# Side-chain replacements in a minibinder against FliE

The target is the flagellar hook-basal body complex protein FliE.

Target sequence: MINPINFSSSAEAVSSSKQTTAQAQSGFAGALENALGTVNTSQQTANQMVTELASGNSNVDLHNVMIAMQKADVLLKTTVQVRDRVIEAYQEIMRMQV

Starting binder sequence: SSFSSEEEAEEIKRRIKERAAPELILIGIAVLLEVIAKIINADPDEFSEEEIERFIDERIDGAVEALKSGDFEEKYENLQ

Co-folded model of the target and the binder:
Amino acid sequence: MINPINFSSSAEAVSSSKQTTAQAQSGFAGALENALGTVNTSQQTANQMVTELASGNSNVDLHNVMIAMQKADVLLKTTVQVRDRVIEAYQEIMRMQV
Amino acid sequence: SSFSSEEEAEEIKRRIKERAAPELILIGIAVLLEVIAKIINADPDEFSEEEIERFIDERIDGAVEALKSGDFEEKYENLQ
Repeated sequence: MINPINFSSSAEAVSSSKQTTAQAQSGFAGALENALGTVNTSQQTANQMVTELASGNSNVDLHNVMIAMQKADVLLKTTVQVRDRVIEAYQEIMRMQV
Repeated sequence: SSFSSEEEAEEIKRRIKERAAPELILIGIAVLLEVIAKIINADPDEFSEEEIERFIDERIDGAVEALKSGDFEEKYENLQ
């Protein structure tokens, strides 16, 4: 029988008090990845609407195609802005003097 | 070890800097989720890129101000 106690799992327990920053960084990276995935989905939806419009067999309105493309564009730009503003805010605090 | 105001000021600064990353990141995540909701759920003519950018700036600038003033826990206590 393999002894499950001889692995080095105690290192995980020792670092628990400082995991808040590392966990927050991982959570932020995940939220950014999800936002970029939403951007990709929005772009794919807009591309499908363009294809349907070009085929002439759809009830897709050109106005709705333009809105879908605008939403994808704004979502990408504002996602990047959130990332950049968080980084800038952190740098401002690190430069803070008492 | 004396009651030096210099040592007290350094401790306060250290605590603010240690909290800055997790607090700013939590605010960033909240803002990001709200931006996604604003864009995805908007009526065709009701959202503005400029308005969303202002929203982002105001929320993050507010968090920075709270961290610098030492009021962060009172102003953002219910975010947790």

All structures and effects on binding described here are predicted by computation, not measured at the bench.

## I25V + I39S

With I25V + I39S, predicted affinity falls sharply. In the parent, the starting design, both isoleucines lie on the first helix: I25 rests against target A24, Q25 and F28, and I39 against target K71, V74 and L75. Valine shortens one side chain and serine makes the other small and polar, probably weakening two separate hydrophobic contacts. The variant has no reliably modelled binding position and is set aside.

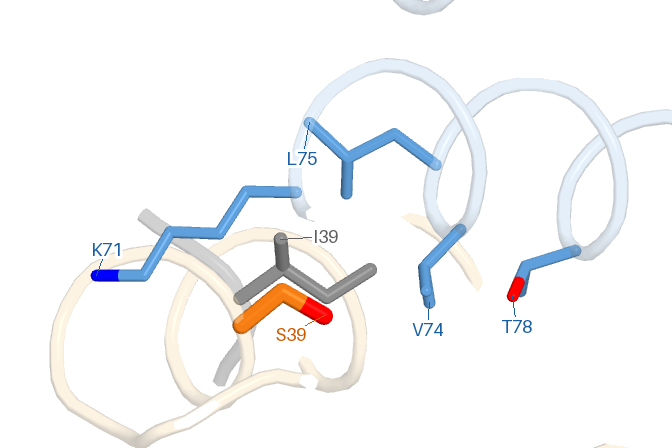
I39S near K71, V74, L75 and T78, with the old side chain in gray, the new one in orange and target residues in blue. The close-ups each come from a single predicted structure, whose polar contacts are dashed; the text counts only contacts that most of the models share.

## L32K + P44E

The predicted effect of L32K + P44E is strongly negative. Binder L32, on the first helix, nestles among target A31, L32, A35, T79 and V82, while the loop residue P44 touches target I67. Both replacements bring charge to largely nonpolar surfaces, where shedding water is costly. Either could explain why no convincing complex forms, and the parent stays.

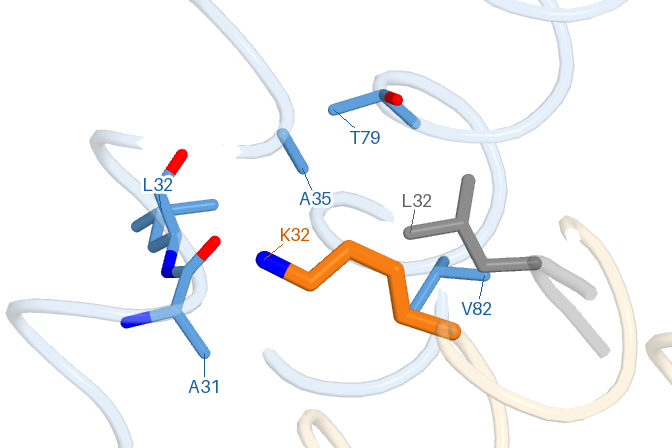
L32K among target A31, L32, A35, T79 and V82.

## I52R

I52R, on the binder's second helix, is expected to reduce affinity. Isoleucine lies against target T78, whereas arginine meets V74 instead and finds no salt bridge. Binder I36 gains contact with target L75, but binder L32 leaves target A35, and the loop residues A42 and F47 lose their hold on target K71. The long, charged side chain appears to unsettle the surrounding fit, so I52 is retained.

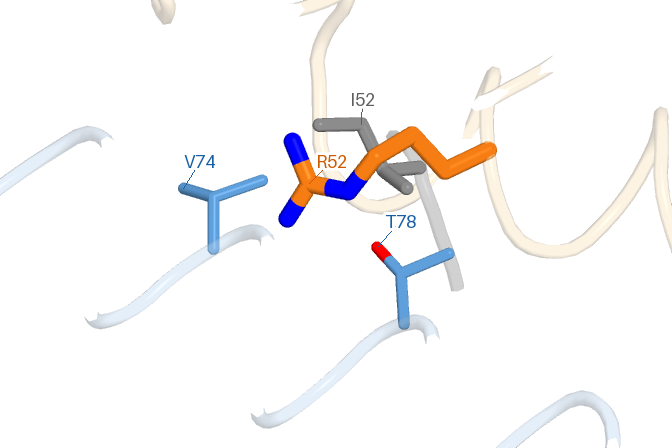
I52R beside target V74 and T78.

## L24R + A42Q

Predicted affinity drops steeply with L24R + A42Q, and the pair is discarded. The parent's L24, on the first helix, sits against target A89 and Y90, and its loop residue A42 hydrogen-bonds through the backbone to target K71. Glutamine could in principle keep that bond, making arginine on a hydrophobic patch the likelier problem. The variant's placement is too uncertain to confirm this.

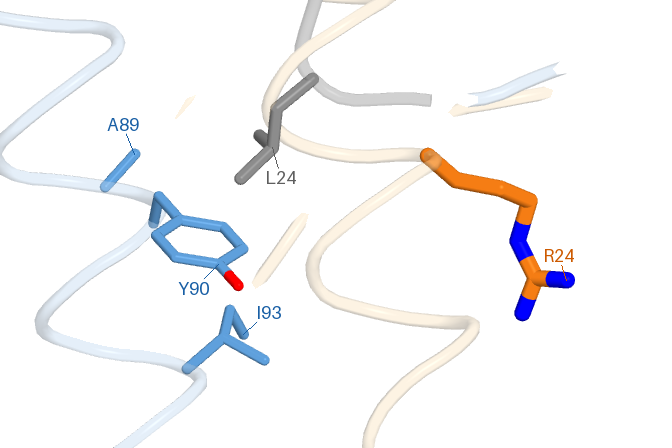
L24R near target A89, Y90 and I93, with the variant superimposed on the earlier design's pose.

## E49S + E53A

E49S + E53A has a large negative predicted effect. On the binder's second helix, E49 touches target V74 and lies near the like-charged D73, while E53 contacts target Q81 and shares a backbone hydrogen bond with it. Serine should ease the repulsion, yet no dependable complex emerges. Lost packing from the shorter side chains may matter more, though the contacts leave this unsettled. Both glutamates stay.

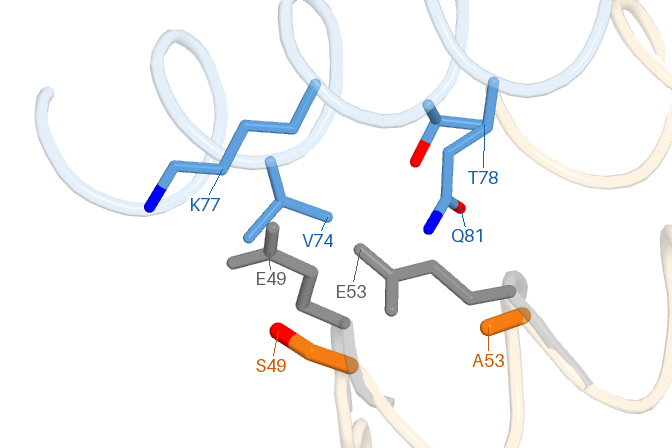
E49S and E53A facing target V74, K77, T78 and Q81.

## F47L + D57N

With F47L + D57N, predicted affinity rises. In the binder's loop, leucine meets the same target residues as phenylalanine, Q70, K71 and V74, so an aromatic ring seems unnecessary. On the second helix, N57 keeps the hydrogen bond that D57 makes to target Q81 and trades the salt bridge with target R85 for a neutral hydrogen bond. These similar contacts do not reveal which replacement helps. Both enter the new parent.

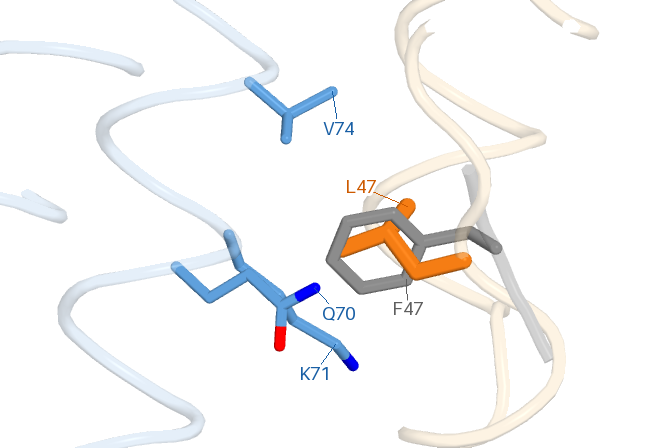
F47L against target Q70, K71 and V74.

## I40H + V64R

I40H + V64R is expected to reduce affinity greatly. Binder I40, at the end of the first helix, makes a backbone hydrogen bond to target K71; V64, on the second, lies by target A89 and E92. Arginine might pair with E92, but it also brings bulk and charge close to target R85. Histidine may separately disturb the helix end. Without a credible bound structure the cause is unresolved, and neither is kept.

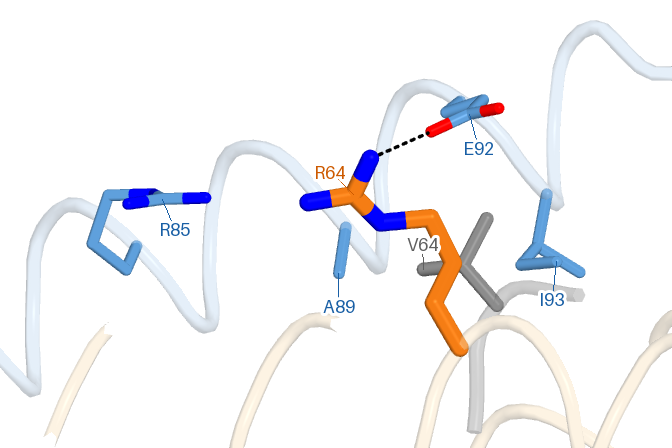
V64R near target R85, A89, E92 and I93.

## L24K + V64K

The predicted effect of L24K + V64K is severely negative, leaving the parent unchanged. Binder L24 and V64 approach target A89 from different helices, and the variant puts a charge at both without settling into a clear binding position. Together with the arginine variants, this suggests that the patch prefers nonpolar partners, although neither position is tested alone.

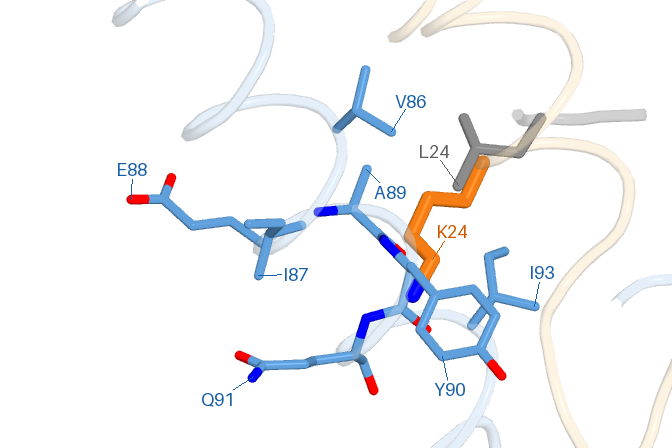
L24K near target A89, Y90 and I93, with the variant overlaid on the earlier design's pose.

## K13Q

K13Q alone makes predicted affinity fall a long way. In the parent, this first-helix lysine rests on Q97 in the target's C-terminal tail. Glutamine instead hydrogen-bonds to the backbone of target M96, while the distant bond between binder N57 and target Q81 disappears. Lysine's reach or charge may help position the tail, but these changes hardly account for so large a loss. K13 remains.

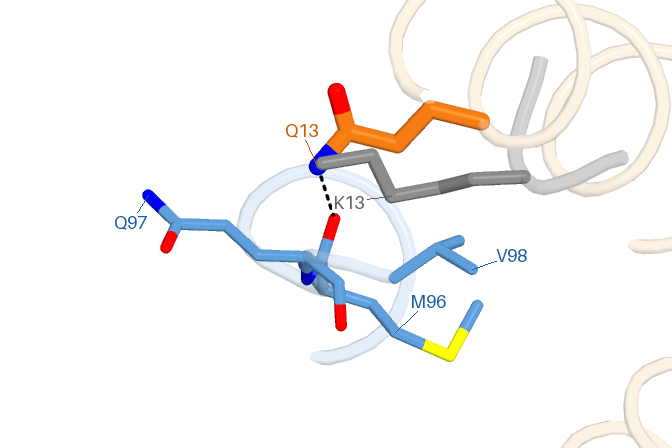
K13Q beside target M96, Q97 and V98.

## A20M + I25L

A20M + I25L is expected to enhance affinity. On the binder's first helix, A20 only grazes target I93, whereas the longer, flexible methionine lies against both I93 and M96. L25 preserves isoleucine's contacts with target A24, Q25, F28 and Y90, and binder L24 now reaches I93 too. Fuller hydrophobic coverage is a plausible explanation, though the contributions cannot be separated. The pair is carried forward.

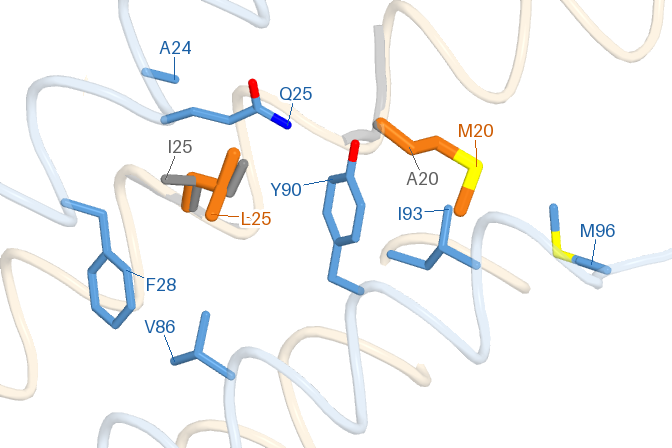
A20M and I25L with target A24, Q25, F28, Y90, I93 and M96.

## P22V

The predicted effect of P22V is positive, and this variant becomes the parent. Proline, within the binder's first helix, touches target T20 and T21; valine contacts Q19, T21 and A24. It also restores a backbone NH, which may steady the helix. The better local fit apparently outweighs a lost contact between binder I36 and target L75.

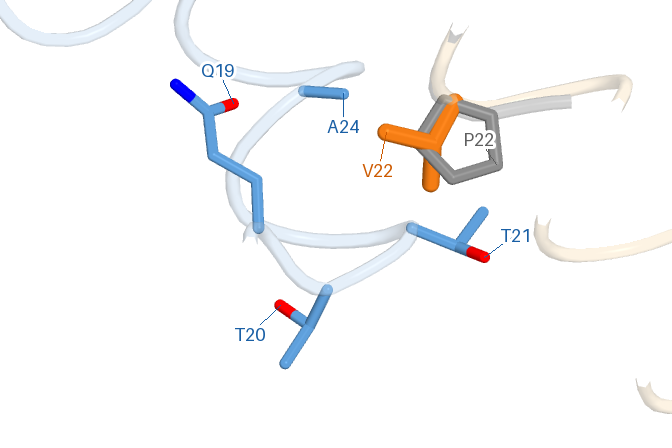
P22V next to target Q19, T20, T21 and A24.

## R14Q + Y76L

R14Q + Y76L leaves predicted affinity essentially unchanged. Binder R14, on the first helix, has no lasting contact with the target, and glutamine merely brushes target M94. Position 76, on the binder's third helix, makes no persistent contact as either tyrosine or leucine. Both sites seem peripheral, and the parent is retained.

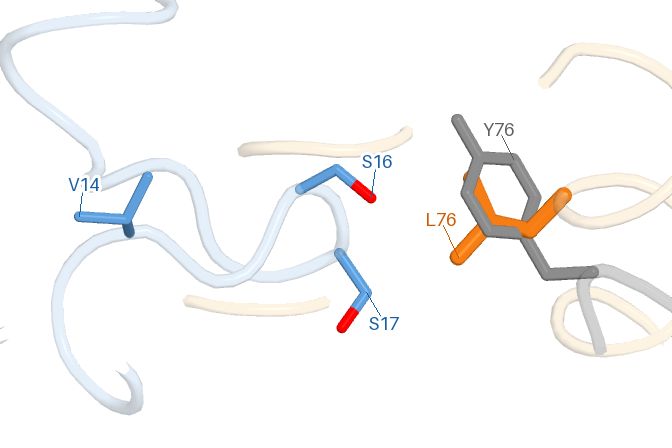
Y76L with target V14, S16 and S17.

## I29Y + I36S

Predicted affinity falls with I29Y + I36S, both on the binder's first helix. Tyrosine keeps the contacts of I29 with target G27, F28 and A31 and adds a hydrogen bond to target S10. Serine gives up the packing of I36 on target A35 and only skims I5 and L75.

Elsewhere, binder R19 bonds to the backbone of target Q19, and binder V35 and I39 reach target T78. However, binder L25, E49 and E53 lose interactions with target Y90, K77 and Q81, respectively. The new contacts seem a poor exchange for the established fit, and the variant is dropped.

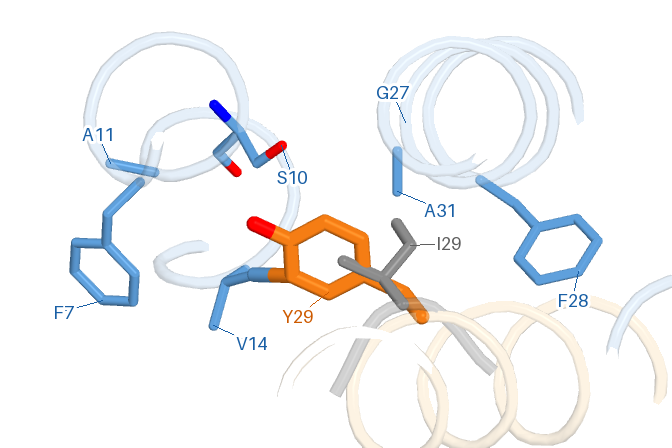
I29Y among target S10, G27, F28 and A31.

## I36V + I39V

I36V + I39V has no appreciable predicted effect. On the binder's first helix, position 36 shifts from target A35 to L75, while position 39 keeps target K71 and L75 but loses V74. Valine remains branched and nonpolar, which may explain why it is tolerated where the serine-bearing variants fare poorly. The parent keeps its isoleucines.

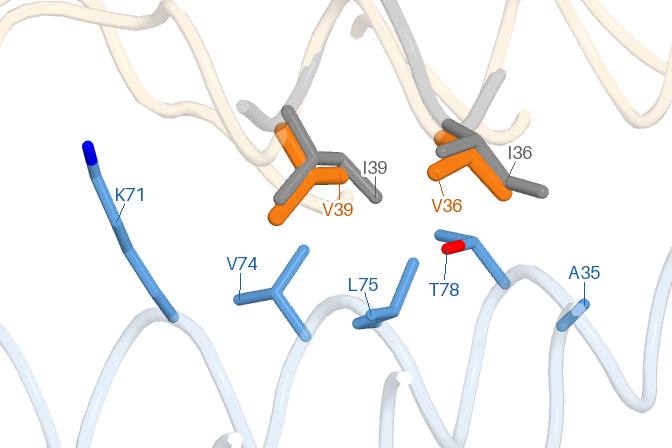
I36V and I39V near target A35, K71, V74, L75 and T78.

## Y76L

On its own, Y76L leaves predicted affinity about where it was. Neither the aromatic nor the aliphatic side chain engages the target consistently from the binder's third helix. This also suggests that R14Q is close to neutral in the earlier pair. Y76 stays.

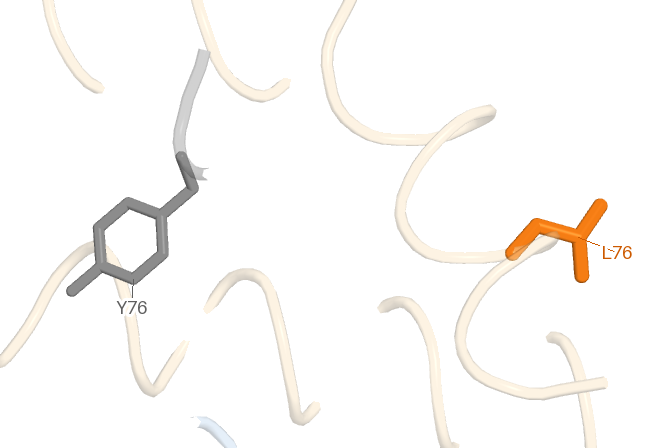
Y76L, with the old binder superimposed on the new pose and no target residue close enough to be drawn.

## V31H + I40K

V31H + I40K is expected to lower affinity substantially and is not adopted. On the binder's first helix, histidine loses the faint contact of V31 with target V82, while K40 preserves the backbone hydrogen bond to target K71. Binder L47, E49 and E53 lose interactions with target V74, K77 and Q81, respectively. Lysine may repel K71, or the polar replacements may disturb the packing between the binder's helices.

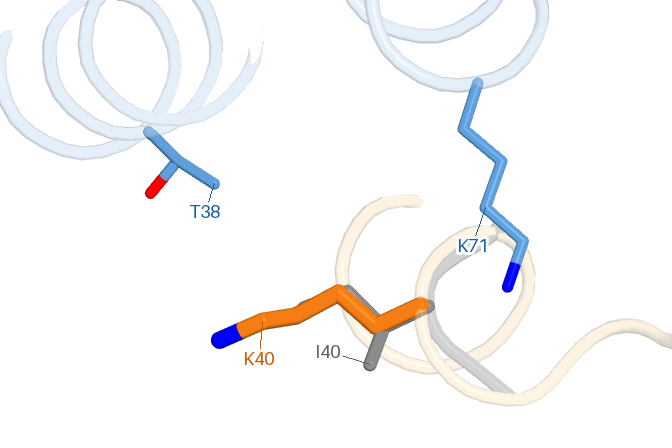
I40K near target T38 and K71.

## The resulting design

The best design carries A20M, P22V, I25L, F47L and D57N. Its predicted affinity is far above that of the starting binder, and its interface is modelled with confidence.

Final binder sequence: SSFSSEEEAEEIKRRIKERMAVELLLIGIAVLLEVIAKIINADPDELSEEEIERFINERIDGAVEALKSGDFEEKYENLQ

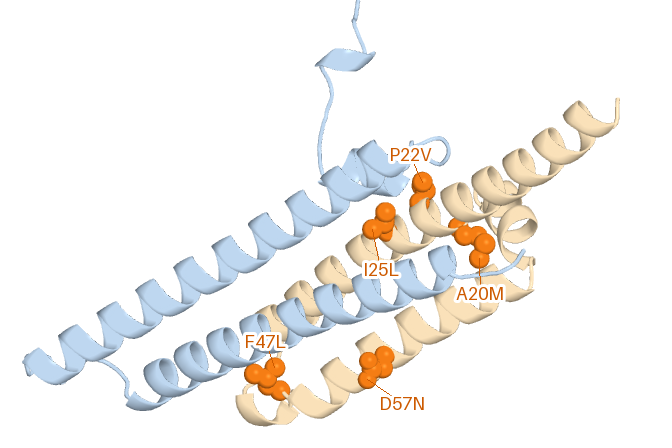
The final complex, with the target in pale blue, the binder in pale orange and side chains that differ from the start as orange spheres.

## What FliE asks of a binder

The predictions favor a long nonpolar face on the binder's first helix. M20 and L24 cover the target around Y90, I93 and M96; V22 meets target T21 and A24; L25 and I29 flank target F28; and binder L32, I36 and I39 extend the surface toward target A35, V82 and L75. Valine is tolerated at 36 and 39. Aliphatic L47, I52, I56 and V64 continue the binder's packing along the target helix from Q70 to A89.

Polar contacts border this face. The favored design keeps backbone hydrogen bonds from I40 and A42 to target K71, directs E53 and N57 toward target Q81, and forms salt bridges from D61 and K68 to target R85 and E92. Binder K13 and K17 hold the target's tail.

The predictions disfavor arginine at binder position 52 and glutamine at 13. On the weaker evidence of paired replacements, they also argue against charge at 24, 32 or 64, serine at 36 or 39, histidine or lysine at 40, and shortening both E49 and E53. They favor extending hydrophobic contact while preserving the existing fit over adding a hydrogen bond at that fit's expense.